A binder for this site on the Three-Cys-motif partner protein TcmP, from an Actinomycetota bacterium, faces a mixed chemical problem. Helices, strands and loops meet here, placing greasy and aromatic side chains among polar and charged ones. Covering the greasy ones is favorable, but any polar group that loses its water needs a new partner.

The target sequence, which may be one domain of the protein, is: MLKSKLEKFNFKAYPKYERQTMIKHKVLSDYFDKWVKIIGKNHTLTCVDGFGGKGVYKDKNENIYFGSPILIAEILENNKHIIKKGAKLIIIEKEYENIENLKKVFIKNNLKINPIYLNKDFIS

The starting design, a 64-residue minibinder, is: MKKVPVFSVDDGELVEVIKDGELFPYSIIKGDEAFFFYNKGNMSVEEILKRAPEISKEILKALS

Co-folded model of the target and the binder:
Amino acid sequence: MLKSKLEKFNFKAYPKYERQTMIKHKVLSDYFDKWVKIIGKNHTLTCVDGFGGKGVYKDKNENIYFGSPILIAEILENNKHIIKKGAKLIIIEKEYENIENLKKVFIKNNLKINPIYLNKDFIS
Amino acid sequence: MKKVPVFSVDDGELVEVIKDGELFPYSIIKGDEAFFFYNKGNMSVEEILKRAPEISKEILKALS
């Protein structure tokens, strides 16, 4: 969906996109999509991603994949006709450089949601 | 021990999901507000609130 715009990014290092990452993102996307469809009709949604990252991953064949913040944002936008009371996205990322990369990914891919970025260590 | 989420729209329950050995997304529903957390650690919502005051402020405002 957004893959044609990824080739314009020039990141110093991409995190590795492994099979476990792909499985986790698929589970997240399936679960979150259902959650939005069920809960978004009657509630204001606040969605928190504690693992902001650079917004993109690269596998060993040089293919590029979106990170969880992009997946969450895409699901929110795809379901905006169901979300009756609004939604916000909060992204937590400990590395300021990663936040700057995330902002570029959101802008360059014309994602309409405007995340709130928190430069914090969510887990450690 | 594994737990499956139980959604409740009327009483603001805390939902904890554990799948495949990792703690998966939490959701909290209270009144008109609903929260969805994607975190990779094995941390409860209460621990997350202690470590991320800005998020805690948003959540406490929505829960009050």

All structures and binding outcomes here are computed, and none is measured. Each mutant is made from the best design so far, the incumbent, and compared with it. Substitutions are always in the binder, and the target's residues are marked as such. The first incumbent is the starting design, which cannot be placed reliably on the target.

What does P25F/I55Y do? It is expected to enhance affinity, and it becomes the incumbent. The binder now has a defined pose, with F25, in strand 3, lying against target V27, L28 and Y31. Y55, in the helix, finds no consistent partner. Phenylalanine offers this greasy patch a broad ring and suits a strand better than proline, so it is the likelier cause, though the two substitutions are not tested apart.

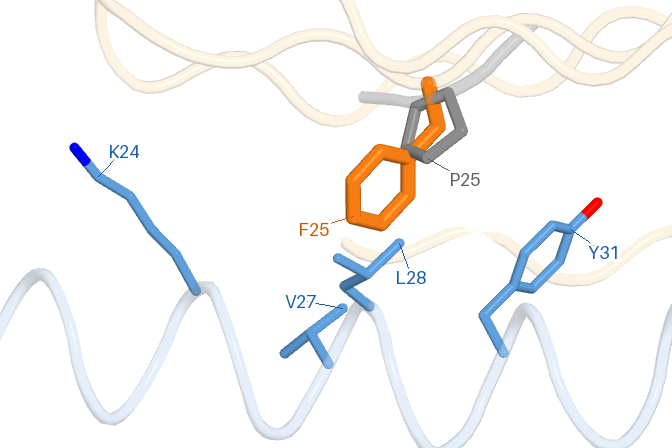
P25F beside target K24, V27, L28 and Y31, with the old side chain gray, the new one orange and target residues blue. Only one of the repeated predictions is pictured each time, with dashes for its possible hydrogen bonds; the text goes by what most predictions agree on, which may be fewer bonds.

How does F7Y/R51L compare? Predicted affinity is about level, so the incumbent stays. Position 7, in strand 1, loses its contact with target Y31. In the helix, R51 only grazes the target's last residues, whereas leucine rests on target I123, and Y55 reaches target I92. These gains and losses may cancel, or may all matter little.

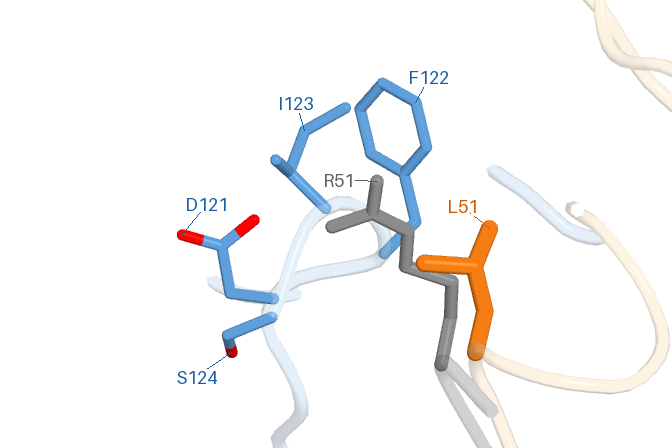
R51L near target D121, F122, I123 and S124, with the old binder overlaid on the new pose.

What follows from F37A/R51E? The prediction is essentially unchanged, and neither substitution is kept. Alanine at 37, in strand 4, gives up most of the ring's contact with target V48, and E51 makes no lasting contact. Y38 leaves target D49, while Y55 meets target I92. At this stage, neither the ring at 37 nor the positive charge at 51 seems essential.

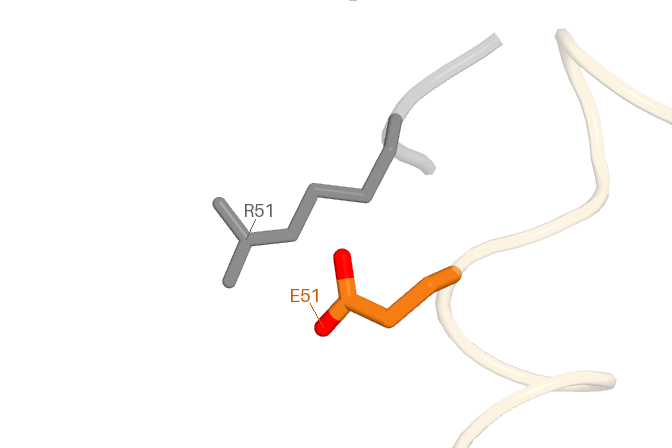
R51E, with the old binder overlaid on the new pose and no target residue near enough to draw.

What happens with M1S/K2M, at the binder's N-terminus? This mutant comes out ahead in the prediction and takes over as the incumbent. Neither position holds on to the target before or after, so the contacts do not explain the gain.

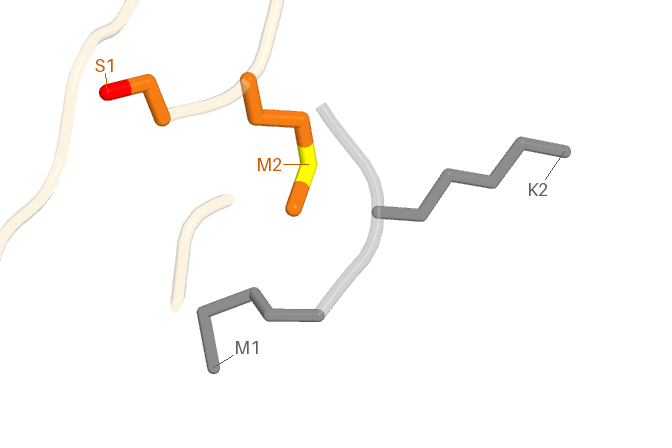
M1S/K2M, with the old binder overlaid on the new pose and no target residue within drawing range.

How does A34G/F36I fare in strand 4? Predicted affinity falls, no reliable pose remains, and the mutant is dropped. In the incumbent, the backbone at 34 and 36 hydrogen-bonds to target T44, T46 and V48, pairing strand with strand. A34 also touches target W35 and H43, while F36 nestles among target L28, Y31, F32, W35 and C47. Glycine may loosen the strand, and isoleucine may fill the aromatic pocket poorly.

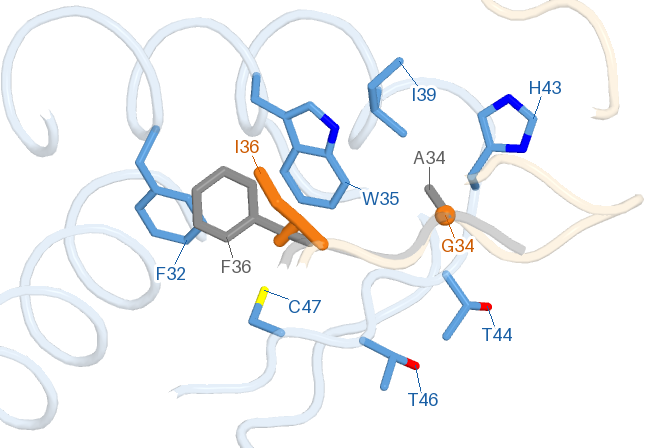
A34G/F36I with target F32, W35, I39, H43, T44, T46 and C47.

What about R51L/L63V, both in the helix? The predicted effect is neutral, leaving the incumbent in place. Position 51 trades a hydrogen bond to the backbone of target S124 for contact with target F122. The shorter V63 keeps target I116 but loses target I90. Elsewhere, F24 gains target V27, and S27 loses its hydrogen bond to target W35. Position 51 again looks tolerant.

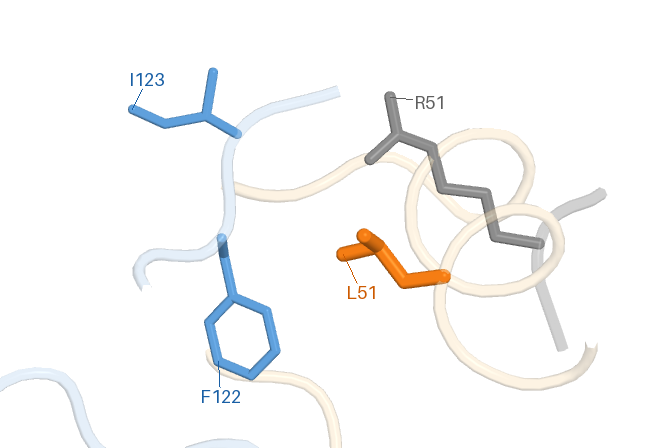
R51L beside target F122 and I123, with the old binder overlaid on the new pose.

Where does E16D/D32W land? It comes out behind in the prediction and is set aside. D16, in strand 2, preserves the glutamate's packing and hydrogen bond with target Y31. W32, in the loop before strand 4, retains the backbone bond to target T44 but cannot form the aspartate's salt bridge with target K85. That missing charge pair is the most plausible cause.

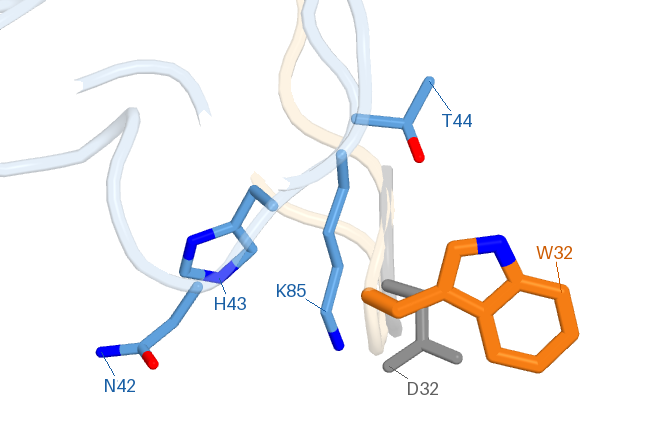
D32W with target N42, H43, T44 and K85.

What is the effect of F37N/R51L? It is expected to reduce affinity, and the incumbent stands. F37 had covered target V48 and R51 had bonded to target S124, but the mutant has no dependable pose. R51L appeared in two neutral mutants, so suspicion falls on asparagine. Since alanine was tolerated at 37, the trouble may be a polar, weakly strand-forming residue beside a greasy surface, more than the loss of the ring.

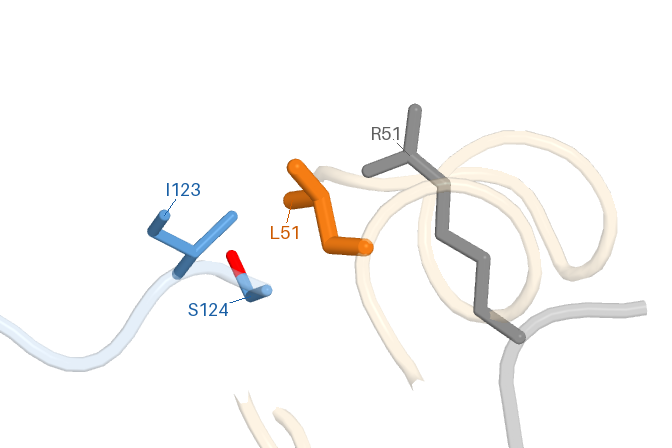
R51L near target I123 and S124, with the mutant overlaid on the earlier design's pose.

What does G31S/A34F bring? Predicted affinity falls sharply, the pose becomes uncertain, and the mutant is discarded. G31, in the loop, only brushed target H43, while A34 sat against target W35 and H43 within the paired strand. Phenylalanine may be too bulky for that space, and serine may restrict a turn that relies on glycine. With the earlier A34G mutant, this suggests that alanine fits position 34 well, although neither test isolates it.

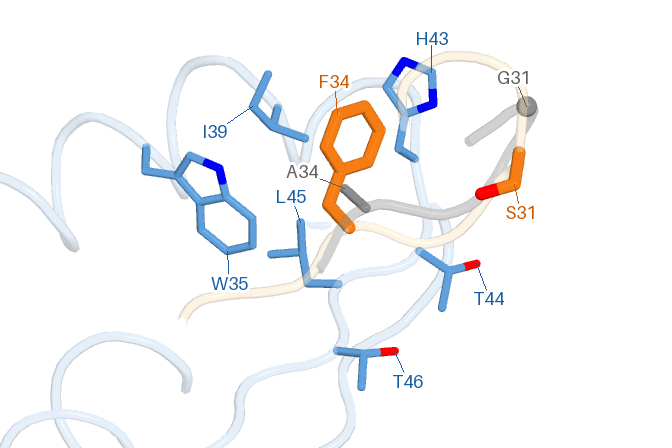
G31S/A34F with target W35, I39, H43, T44, L45 and T46.

How does F36W/I59L turn out? The predicted effect is negative, so it is not carried forward. W36 keeps the backbone pairing and most of the pocket but loses target L28. In the helix, position 59 moves from target V48 and F122 to target K88 and I90. Both substitutions remain hydrophobic, which suggests that shape matters at one or both sites.

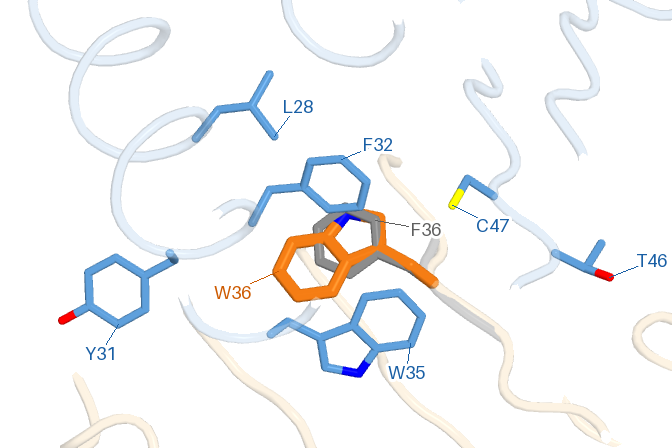
F36W among target L28, Y31, F32, W35, T46 and C47.

What comes of D32A/E33M? The mutant comes out far behind in the prediction and is rejected, with no trustworthy pose. Alanine removes the charge that paired with target K85. Methionine replaces a second acid, at the start of strand 4, that only skimmed target H43 and T44. The result fits a preference for negative charge here, without showing how the loss divides between the two.

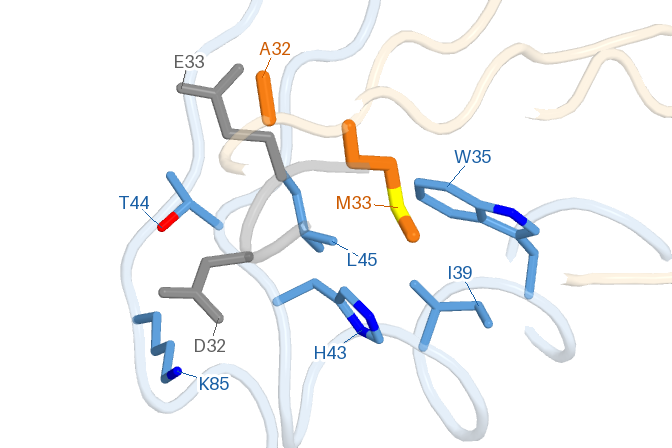
D32A/E33M near target H43, T44, L45 and K85, with the mutant overlaid on the earlier design's pose.

What does N39T/Y55F change? Predicted affinity rises, making this the incumbent. Position 39, in strand 4, stays in light contact around target F51 and F122, while the ring at 55 moves from target F122 to I123. The whole pose shifts. D20 and L23 reach target V27, and E22 forms a salt bridge with target K24. Meanwhile, I29 leaves target I39, and Y38 gives up its backbone bonds to target V48 and G50. Threonine favors strands and phenylalanine has no hydroxyl to bury, but the gain may come from the new seating as a whole.

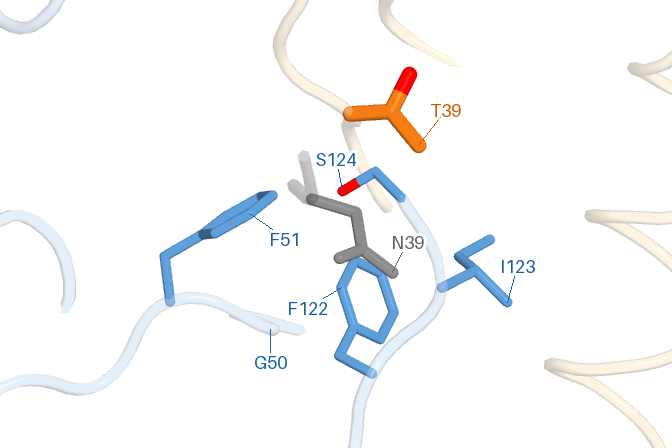
N39T with target G50, F51, F122, I123 and S124.

How does S27T/I29L perform in strand 3? Its predicted effect is positive, and it replaces the incumbent. T27 hydrogen-bonds to and rests against target W35, as serine did, and L29 touches target H43, as isoleucine did. The new contacts arise elsewhere: E33 meets target T46 and hydrogen-bonds to it, and the backbone of A62 bonds to target K120. Threonine may steady the strand while keeping the hydroxyl, but that is an inference from a joint change.

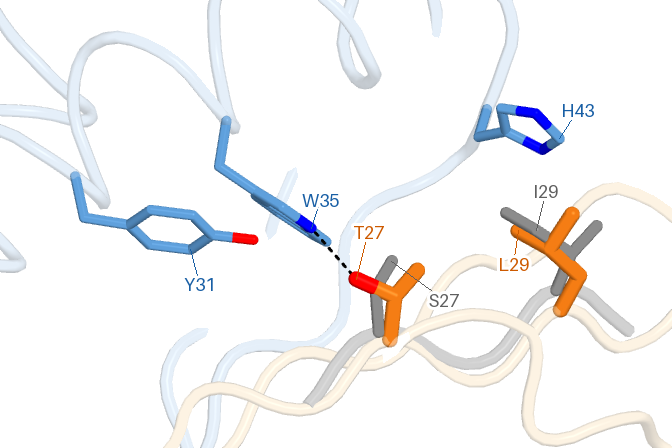
S27T/I29L with target Y31, W35 and H43.

What happens under E33R/M43L? This pair is expected to reduce affinity greatly, and it is not kept. R33 loses the glutamate's hold on target T46 and merely brushes target H43 and T44. L43, in a loop, gains target I123, and Y38 regains its backbone bonds. However, L23, L29 and F37 lose target L28, H43 and I123, respectively. A positive charge near the target's lysines is a plausible liability, in keeping with the D32A/E33M result.

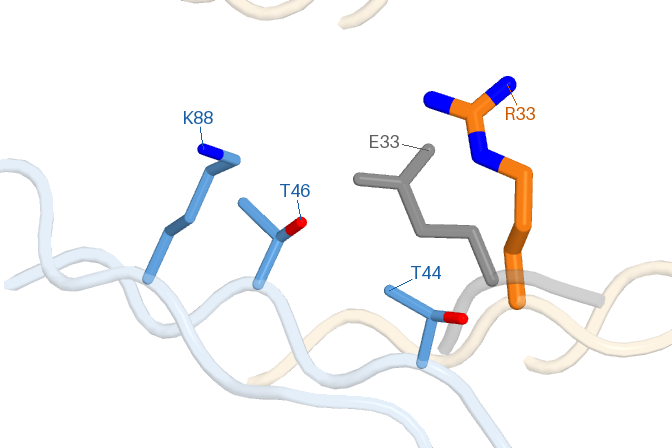
E33R with target T44, T46 and K88.

Where does I18V/F55Y stand? It comes out well behind in the prediction, by a large margin, so the incumbent remains. V18, in strand 2, still touches target Y31. Y55 lies against target F122 and hydrogen-bonds to the backbone of target I123, whose side chain F55 had covered. Y38 recovers its backbone bonds, but L23 loses target L28 and E33 loses target T46. Tyrosine may favor a poorer seating, consistent with the gain when Y55F was introduced, though valine could also contribute.

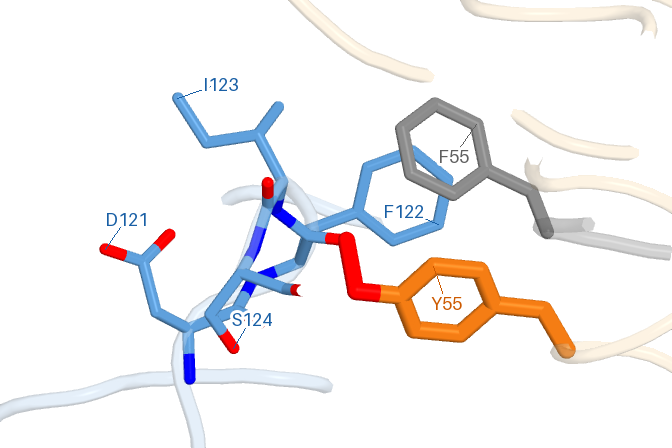
F55Y near target D121, F122, I123 and S124, with the old binder overlaid on the new pose.

And what of I18V/D32K? Predicted affinity falls steeply, and the incumbent is retained. V18 again keeps target Y31, and K32 keeps the backbone bond to target T44, but the salt bridge gives way to a like charge beside target K85. D20 and E22 also lose target V27 and K24, while E16 gains target Y31. Repulsion fits the other results at 32. Still, I18V is shared with the previous mutant and cannot be cleared.

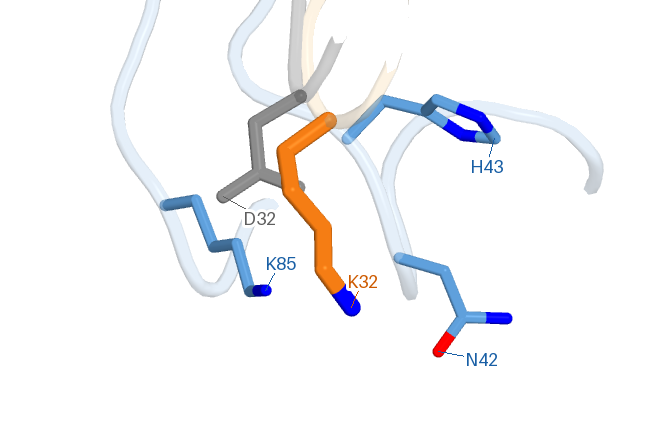
D32K with target N42, H43 and K85.

What is the outcome for L23I/Y38F? The predicted effect is strongly negative, and both substitutions are dropped. L23, in strand 3, spanned target K24, V27 and L28, whereas isoleucine only skims K24. Without its hydroxyl, residue 38 loses its hydrogen bonds to target D49 and S68. It lies against target K24 and L28 and makes backbone bonds to target V48 and G50. The E22 salt bridge and the E33 hydrogen bond also disappear. Both leucine's reach and tyrosine's hydroxyl may matter.

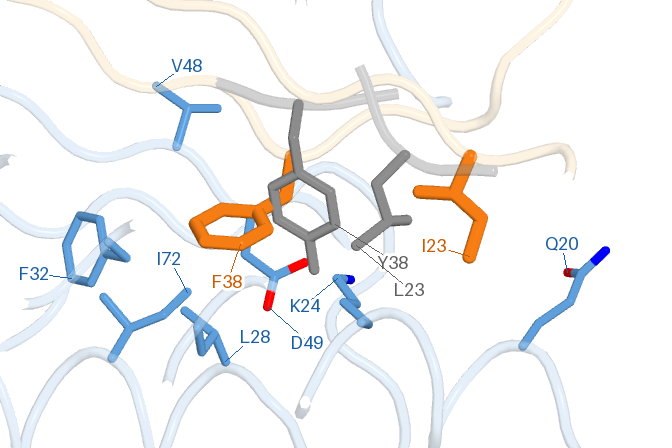
L23I/Y38F with target K24, L28, F32, V48, D49 and I72.

How does T27E/F36M compare? It comes out far behind in the prediction and is not adopted. E27 still touches and hydrogen-bonds to target W35. M36 preserves the strand pairing but loses target L28 and C47. The pose shifts, restoring the Y38 backbone bonds while pulling D20 and F25 off target V27 and L23 off target L28. A flexible methionine probably fills the pocket less well than a flat ring, though the new charge at 27 may share the blame.

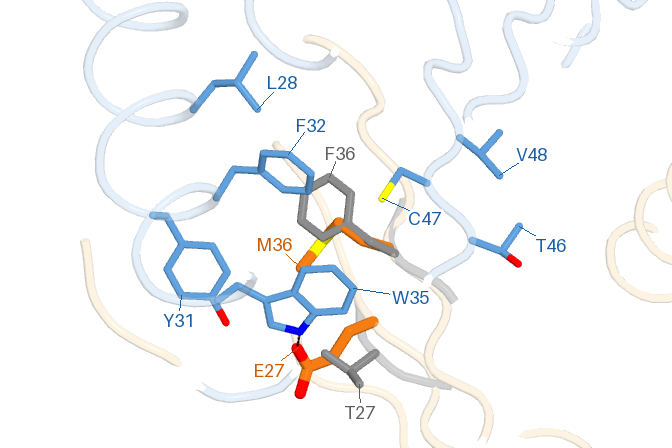
T27E/F36M with target L28, Y31, F32, W35, T46, C47 and V48.

The best design overall is the incumbent established by S27T/I29L. It differs from the start by M1S/K2M/P25F/S27T/I29L/N39T/I55F, comes out far ahead of it in the prediction, and has a confidently modelled interface.

Its sequence is: SMKVPVFSVDDGELVEVIKDGELFFYTILKGDEAFFFYTKGNMSVEEILKRAPEFSKEILKALS

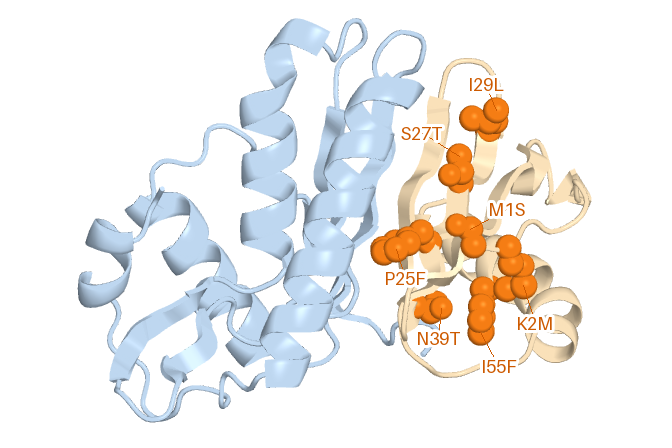
The final complex, with the target pale blue, the binder pale orange and the side chains that differ from the start as orange spheres.

What does this target want from a binder? The predictions favor a strand paired with target T44, T46 and V48, carrying a small alanine at 34 and a phenylalanine at 36 for the aromatic pocket. Along the target's helix, they favor F25 and L23 over target V27 and L28, I18 against target Y31, and a threonine at 27 beside target W35. On the other side of the paired strand, the binder's F55 and I59 cover the region around target I123, and L63 covers target V48 and I90.

The favored polar groups have specific partners: D32 with target K85, E33 with target T46, E22 with target K24, and the Y38 hydroxyl with target D49 and S68. Position 51 appears tolerant.

The predictions argue against removing or reversing the negative charge at 32 and 33, resizing 34, replacing F36, putting asparagine at 37, or adding a hydroxyl at 55. They also caution against chasing extra backbone bonds at 38, which return in several mutants with much lower predicted affinity. Because every substitution was tested with a partner, these preferences for individual positions remain inferences.